# Design review: a nanobody against a Hyphomicrobiales thioesterase

The target is a thioesterase from Hyphomicrobiales: MAETGRIDISEVQVAYRDIDMHGFLHSHAYLAYAEAALLQFWRHRPRVEDEPLFVVRKVECGYHRGLKLDEIARLTVRIDKIGGRSVGFNVLIEVEKELAADVEMTWMAADPESREPAPLPEEIRDWLYQFLP

The starting nanobody, numbered sequentially along its chain: QVQLVESGGGSAQPGGSLRLSCAVSGSTLNDLTVGWFRQAPGKQRELVARIMVEVGLINYADSVKGRFTISRDNGWNTVYLQSNSLKPEDSAVYYCNVEPAWTVLGGGYQYWGQGTQVTVSS

Predicted complex (target, then binder):
Amino acid sequence: MAETGRIDISEVQVAYRDIDMHGFLHSHAYLAYAEAALLQFWRHRPRVEDEPLFVVRKVECGYHRGLKLDEIARLTVRIDKIGGRSVGFNVLIEVEKELAADVEMTWMAADPESREPAPLPEEIRDWLYQFLP
Amino acid sequence: QVQLVESGGGSAQPGGSLRLSCAVSGSTLNDLTVGWFRQAPGKQRELVARIMVEVGLINYADSVKGRFTISRDNGWNTVYLQSNSLKPEDSAVYYCNVEPAWTVLGGGYQYWGQGTQVTVSS
């Protein structure tokens, strides 16, 4: 049972406070939405002792369509790759099944004290594999 | 100290509606992620809906998507679950849960309410 293509989906309705001067979602709000979706996804990880810090190494956003007030965005968290010390996420942002943006985000695991790169814990790595395409 | 009070449970007919409330004290909703979970006899507790309040980011279980709606009222520091088109399989004890909105990786607290019973007759 289960081990292929698990999907994590969330949604957000575009609020007035997030709208730019042209009536569309601010470009930085896409990143805020994506990071919130990743955090909610991350809450489901197995808990391990001496867990490393996870810091953002790279963010890249492709914008395809503006979002307007009251539209409901659907966010799908995908994993593009799992390295020894890093995880590559891609968060798809869609409105009515139309791609509005894709946010690529790479997290790097680091030791909390030394801040040097650290390996992904095996339990977390195994859990993440469930979400590969 | 965060405290939760659930209310709004009760009996309903199939196709009916109930509105569950989770009143939170000891912290502002914008600092929280608030979830509704349910547990039927002999089953594990399962997530129904969750909201990261400040951002407005919501997750629904597939079994309730389109029928249940989670919402918040920051003025009353309360999160609601509007449960429409109720089915007998929705019968369960429903629990409110809170966590910090932006959990530090590797840490955080959780608080649970005592639960409110929802019973949908057949």

All structures here are predicted, and every effect on binding is computed from them, not measured.

## CDR2 along the target's strand and helix

Round 1 makes the change Ile58Lys in the binder and ranks about level with the starting design, which remains the reference. Both residues form a backbone-to-backbone hydrogen bond with target Glu11. That bond needs no particular side chain, which probably explains the tolerance.

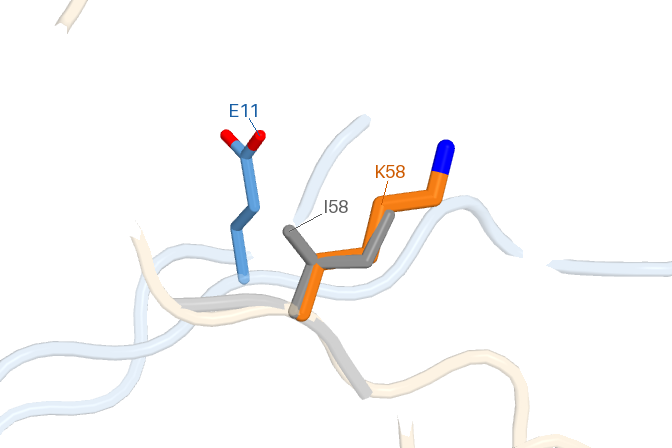
Ile58Lys beside target Glu11, with the old side chain in gray, the new one in orange and the target in blue. These views use one predicted model apiece and draw its polar contacts as dashes; only those that persist from model to model count as bonds in the text.

Round 2, Leu57Tyr, scores far below the reference. The leucine lies against target Ser10, Ala36, Ala37 and Gln40, where a strand meets a helix. With tyrosine, the binder cannot be placed reliably, suggesting that this space does not suit a long, rigid ring with a polar tip.

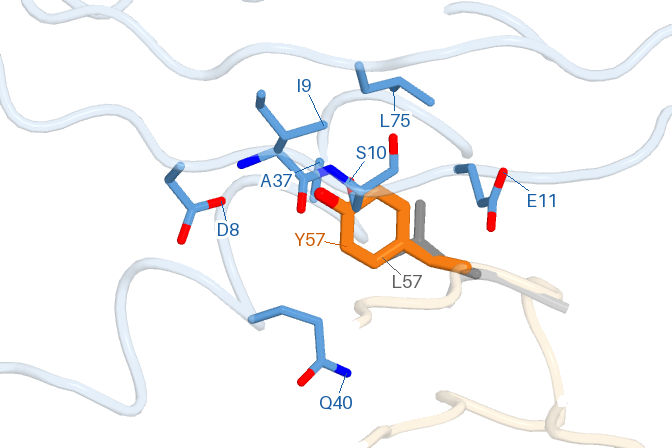
Leu57Tyr laid onto the reference pose, near target Ser10, Ala37, Gln40 and Leu75.

With Arg50Tyr in round 3, predicted affinity decreases sharply. The arginine's hydrogen bond to target His44 gives way to ring packing against target Gln40. Binder Leu57 and Leu105 gain contacts, but binder Thr33 and the backbones of Pro100 and Ala101 lose their hydrogen bonds to target Arg43. The ring may disturb this polar network without supplying a substitute.

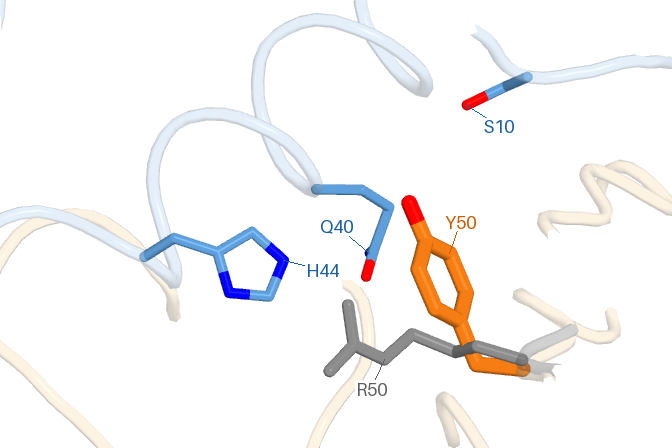
Arg50Tyr with target Ser10, Gln40 and His44.

Round 4 tries Ile58Val, and predicted affinity is essentially unchanged, so the reference stands. Valine keeps the backbone bond to target Glu11 and also rests against that residue, to no evident benefit. Again the main chain seems to be what matters.

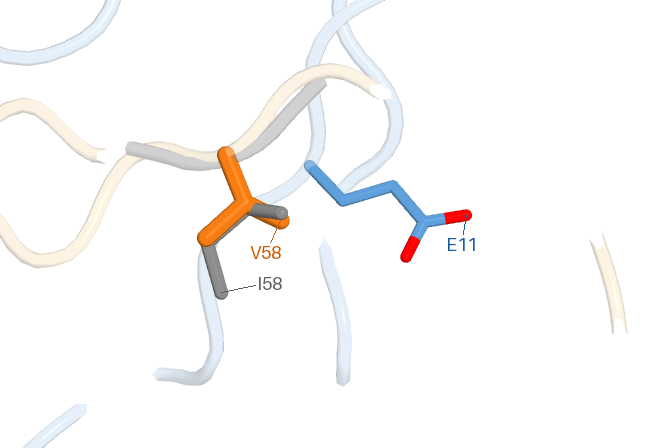
Ile58Val next to target Glu11.

## CDR3 and CDR1 around target Arg43

Pro100Ala, in round 5, ranks far worse than the reference. The proline's backbone accepts a hydrogen bond from target Arg43, while the variant has no dependable binding pose. Alanine could make the same bond, so the likelier loss is the proline ring's restraint on the shape of CDR3.

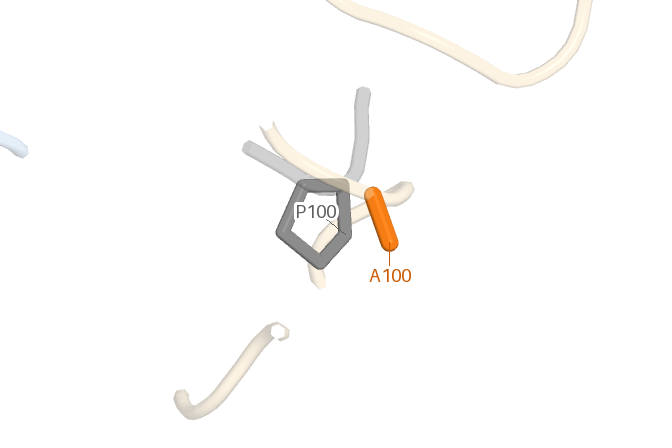
Pro100Ala, with no target residue near enough to be drawn.

Round 6 introduces Glu99Arg, and predicted affinity decreases steeply. The glutamate forms a salt bridge with target Arg43; after the change, the complex is too uncertain to read. Reversing the charge plausibly turns an attraction into a repulsion.

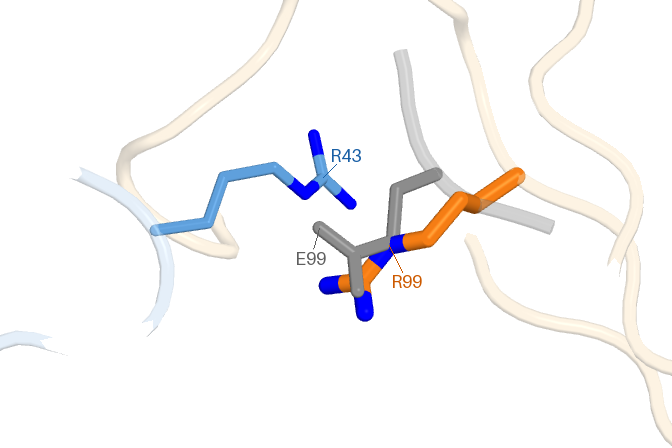
Glu99Arg beside target Arg43.

In round 7, Gly106Arg scores above the reference and is carried forward. The glycine only grazes target Arg47, and the arginine finds no lasting partner. Elsewhere, binder Arg50 comes to lie against target Arg43, and binder Trp102 trades target Leu39 for Glu35. These contacts do not clearly explain the gain.

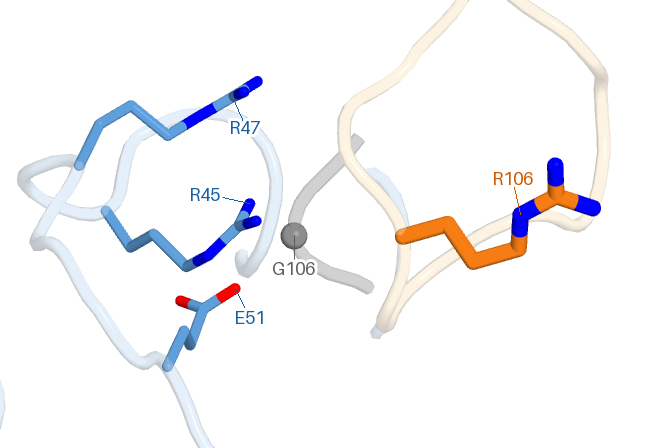
Gly106Arg near target Arg45, Arg47 and Glu51.

Round 8, Thr33Leu, ranks worse than the new reference. The threonine touches target Arg43 and hydrogen-bonds to both it and Gln40. Leucine touches both but bonds to neither, and the shifts just seen at binder Arg50 and Trp102 are undone. A small polar residue appears to suit these polar neighbours better than a hydrocarbon side chain.

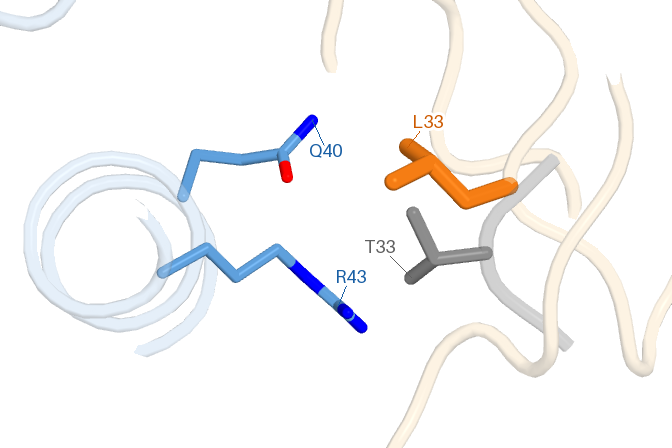
Thr33Leu with target Gln40 and Arg43.

Val104Gln follows in round 9, and predicted affinity increases, making this the reference. Valine offers only nonpolar contact with target Leu39 and Trp42. Glutamine lies along target Trp42, Leu53 and Phe54 and hydrogen-bonds to the Phe54 backbone, while its own backbone bonds to target Trp42 and Arg45. Binder Arg106 also gains a salt bridge with target Glu51. A longer side chain with a polar end seems to use this patch more fully, outweighing hydrogen bonds lost at binder Thr33 and Asn59.

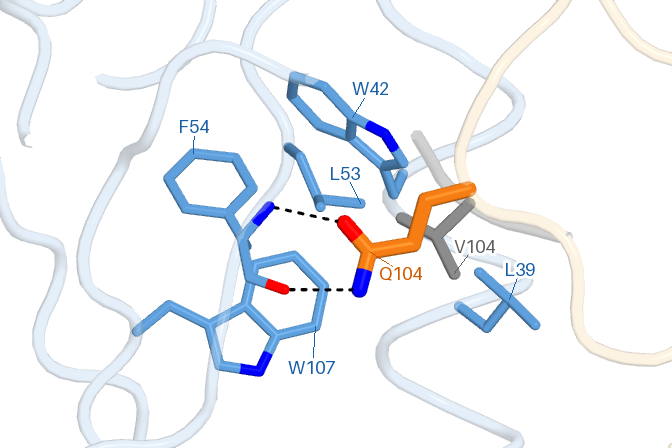
Val104Gln among target Leu39, Trp42, Leu53, Phe54 and Trp107.

## The tip and flanks of CDR2

Round 10 tests Val55Trp, which scores far below the reference. The valine sits against target Tyr33 and Ala36, and with tryptophan no convincing pose emerges. There is probably too little room for an indole so close to the helix.

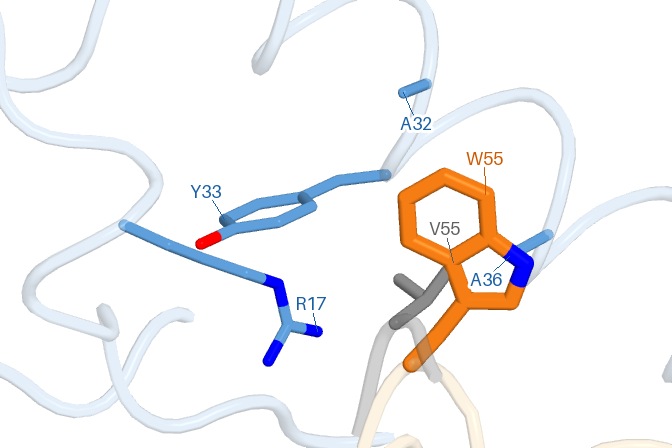
Val55Trp near target Arg17, Ala32, Tyr33 and Ala36.

Glu54Asp, in round 11, scores level with the reference and is not kept. Either residue makes a salt bridge and a backbone hydrogen bond with target Arg17. The shorter acid apparently still reaches its flexible partner.

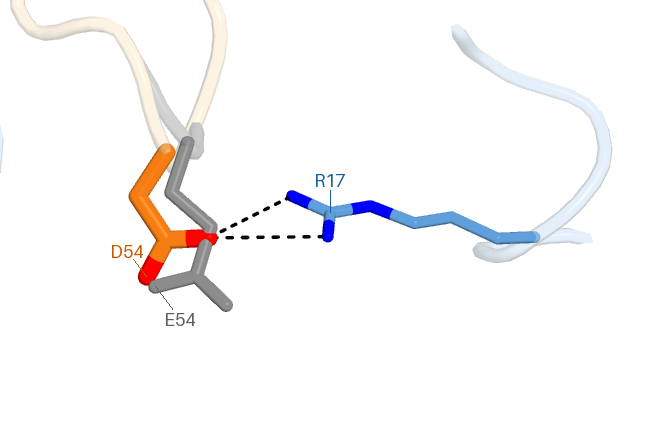
Glu54Asp beside target Arg17.

With Leu57Asp in round 12, predicted affinity decreases greatly. In the reference, the leucine nestles among target Ser10, Val12, Ala36, Ala37, Gln40 and Leu75, whereas the variant's placement is unresolved. Burying a charge in this largely nonpolar pocket would be costly. Together with the tyrosine result, this suggests that both shape and hydrophobicity count.

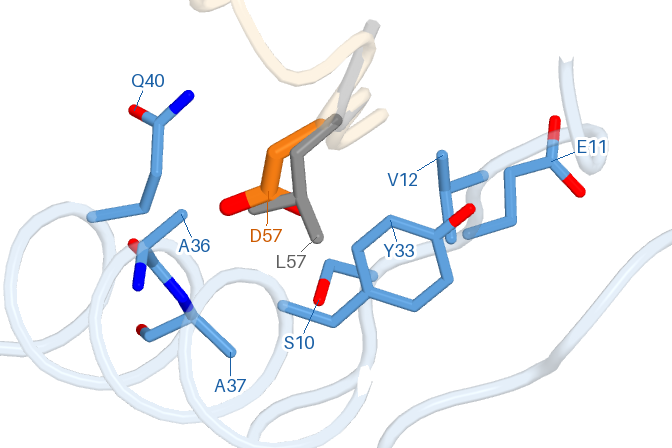
Leu57Asp laid onto the reference pose, among target Ser10, Val12, Ala36, Ala37 and Gln40.

Round 13 combines Arg50Thr/Ile51Ser/Ile58Lys and ranks better, so all three changes enter the reference. Binder Arg50 lay against target Gln40 and Arg43, putting two positive charges close together; threonine hydrogen-bonds to both residues. Binder position 51 only brushes target Gln40 before and after, and position 58 keeps its backbone bond to target Glu11.

The pose also shifts: binder framework residue Leu47 meets target Arg43 and His44, and binder Asn59 bonds to target Asp8. The hydrogen bonds to target Arg43 that vanished in round 3 vanish here too, so they are not indispensable. Replacing a repulsion with new bonds is a plausible source of the gain, but no single change can be credited.

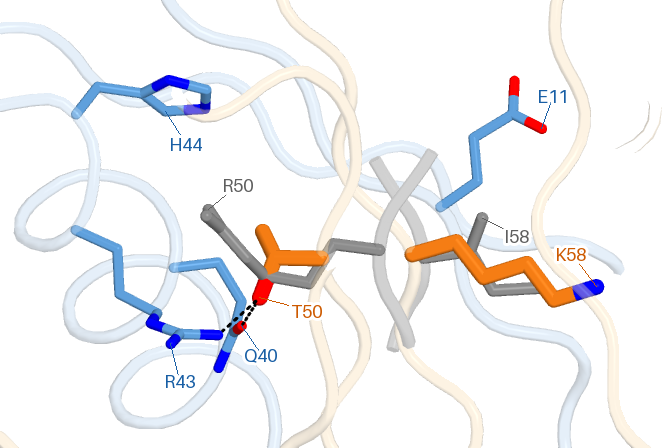
Arg50Thr and Ile58Lys with target Glu11, Gln40, Arg43 and His44.

## CDR3 at the end of the target helix

Round 14 brings Glu99Tyr/Gln104Ile/Arg106Ile, which ranks far worse. In the shifted reference, binder Glu99 keeps its salt bridge with target Arg43, Gln104 rests on target Leu39 and Arg43, and Arg106 hardly reaches target Leu53. The variant yields no trustworthy pose. Losing the salt bridge would fit round 6, though any of the changes could contribute.

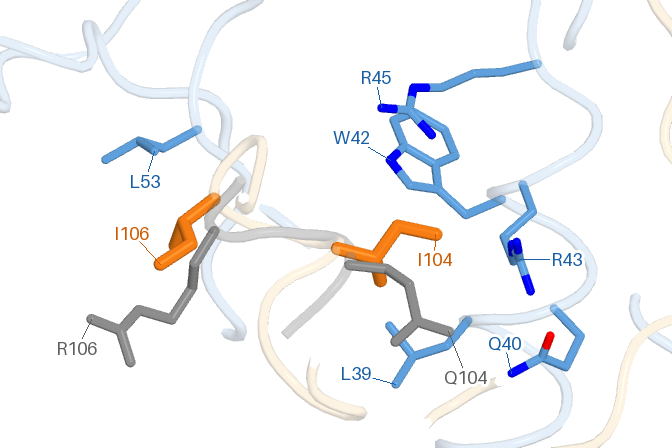
Gln104Ile and Arg106Ile near target Leu39, Trp42, Arg43, Arg45 and Leu53.

In round 15, Gln104Arg scores above the reference and replaces it. Where glutamine only leaned on target Leu39 and Arg43, arginine forms a salt bridge with target Glu35 and stretches across target Leu39, Phe54 and Trp107. It also bonds to the backbone of target Phe54, and through its own backbone to target Arg45. Binder Leu105 gives up its contacts with target Leu39, Trp42 and Trp107, while binder Arg106 settles against target Arg45 despite their like charges. Arginine likely suits position 104 because its long stem covers nonpolar surface while its tip reaches an acid.

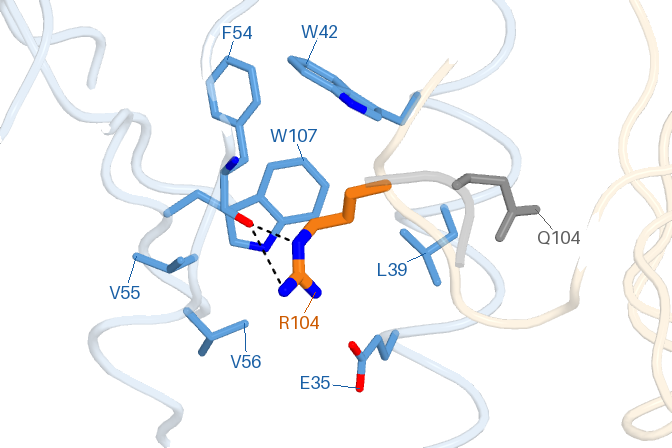
Gln104Arg among target Glu35, Leu39, Trp42, Phe54 and Trp107.

## Target Gln40, Arg43 and the surrounding surface

Round 16 makes the change Thr33Val, and predicted affinity decreases sharply. The threonine now only packs against target Arg43, yet with the similarly sized valine the binder loses its well-defined pose. The contacts do not explain so large an effect, although both valine and leucine lack the hydroxyl, hinting that polarity matters here.

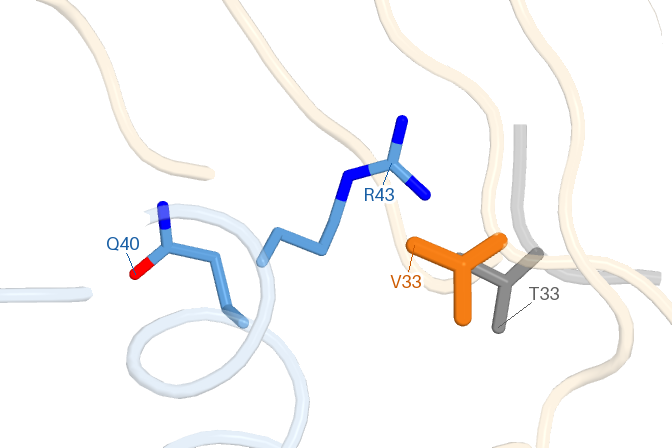
Thr33Val beside target Gln40 and Arg43.

Thr50Ile/Val55Ile/Arg106Tyr, in round 17, scores far below the reference. Binder Ile50 touches target Gln40 and Arg43 without the threonine's hydrogen bonds, and Ile55 keeps target Ala36 but loses Tyr33. Binder Tyr106 lies against target Arg45, Arg47 and Glu51, bonding to the target backbone at Pro46 and Arg47 where arginine bonded at Arg45 and Pro46. Binder Leu47, Glu54 and Leu57 all lose some packing. The missing bonds at position 50 are a reasonable suspect, but the changes cannot be separated.

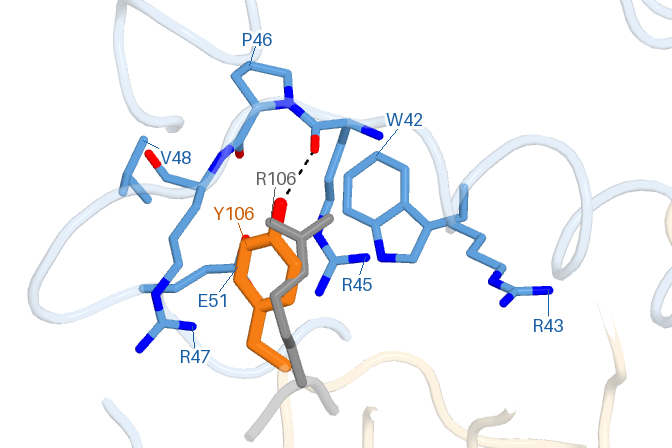
Arg106Tyr near target Arg45, Pro46, Arg47 and Glu51.

Round 18 tries Leu57Gln/Lys58Gln/Thr103Arg and ranks far worse, leaving the reference in place. Beforehand, binder Leu57 fills its pocket, Lys58 pairs with the backbone of target Glu11, and Thr103 skims target Leu39. Afterwards the pose is too doubtful to assign contacts. A polar residue at 57 may be responsible, given the earlier results there, but this round does not isolate it.

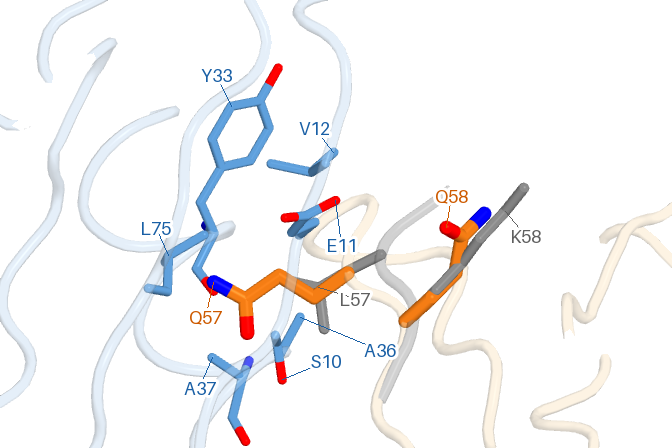
Leu57Gln and Lys58Gln laid onto the reference pose, near target Ser10, Glu11, Val12, Ala37 and Leu75.

## The whole interface

The best design is the reference from round 15, carrying Arg50Thr/Ile51Ser/Ile58Lys/Val104Arg/Gly106Arg. It ranks far better than the start, and its interface is predicted with confidence.

Its sequence: QVQLVESGGGSAQPGGSLRLSCAVSGSTLNDLTVGWFRQAPGKQRELVATSMVEVGLKNYADSVKGRFTISRDNGWNTVYLQSNSLKPEDSAVYYCNVEPAWTRLRGGYQYWGQGTQVTVSS

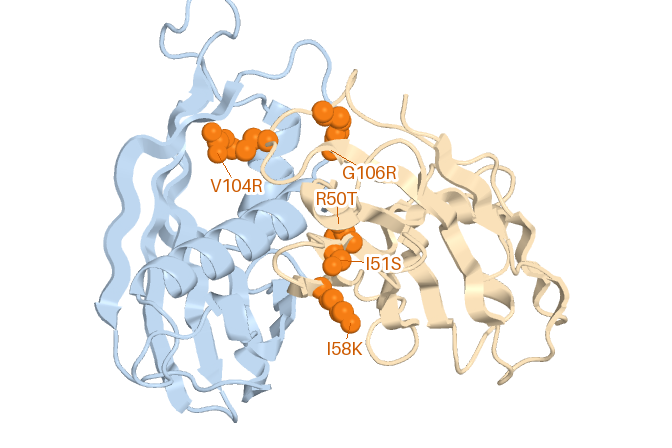
The final complex, with the target in pale blue, the binder in pale orange and the side chains that differ from the start as orange spheres.

Along the target helix, the predictions favor modestly sized aliphatic residues from CDR2: Leu57 in the pocket by target Val12, Ala37 and Leu75, and Val55 against target Tyr33 and Ala36. Binder Met52 and Trp102 also cover this helix, though neither was varied. Binder position 58 works through its backbone and accepts isoleucine, valine or lysine, while either acid serves at 54, opposite target Arg17.

Around target Gln40 and Arg43, they favor polar partners on the binder: Glu99 for the salt bridge, threonine at 33 and probably at 50, with Pro100 presumably holding the loop in shape. At 104 they favor a long side chain with a polar tip, with arginine reaching target Glu35 the best of those tried. Arginine is also preferred to glycine at 106, for less clear reasons.

The changes to avoid, on these predictions, are a bulky aromatic at 55 or 57, an acid at 57, a positive charge at 99, loss of the proline at 100, nonpolar replacements at 33, and tyrosine or possibly isoleucine at 50.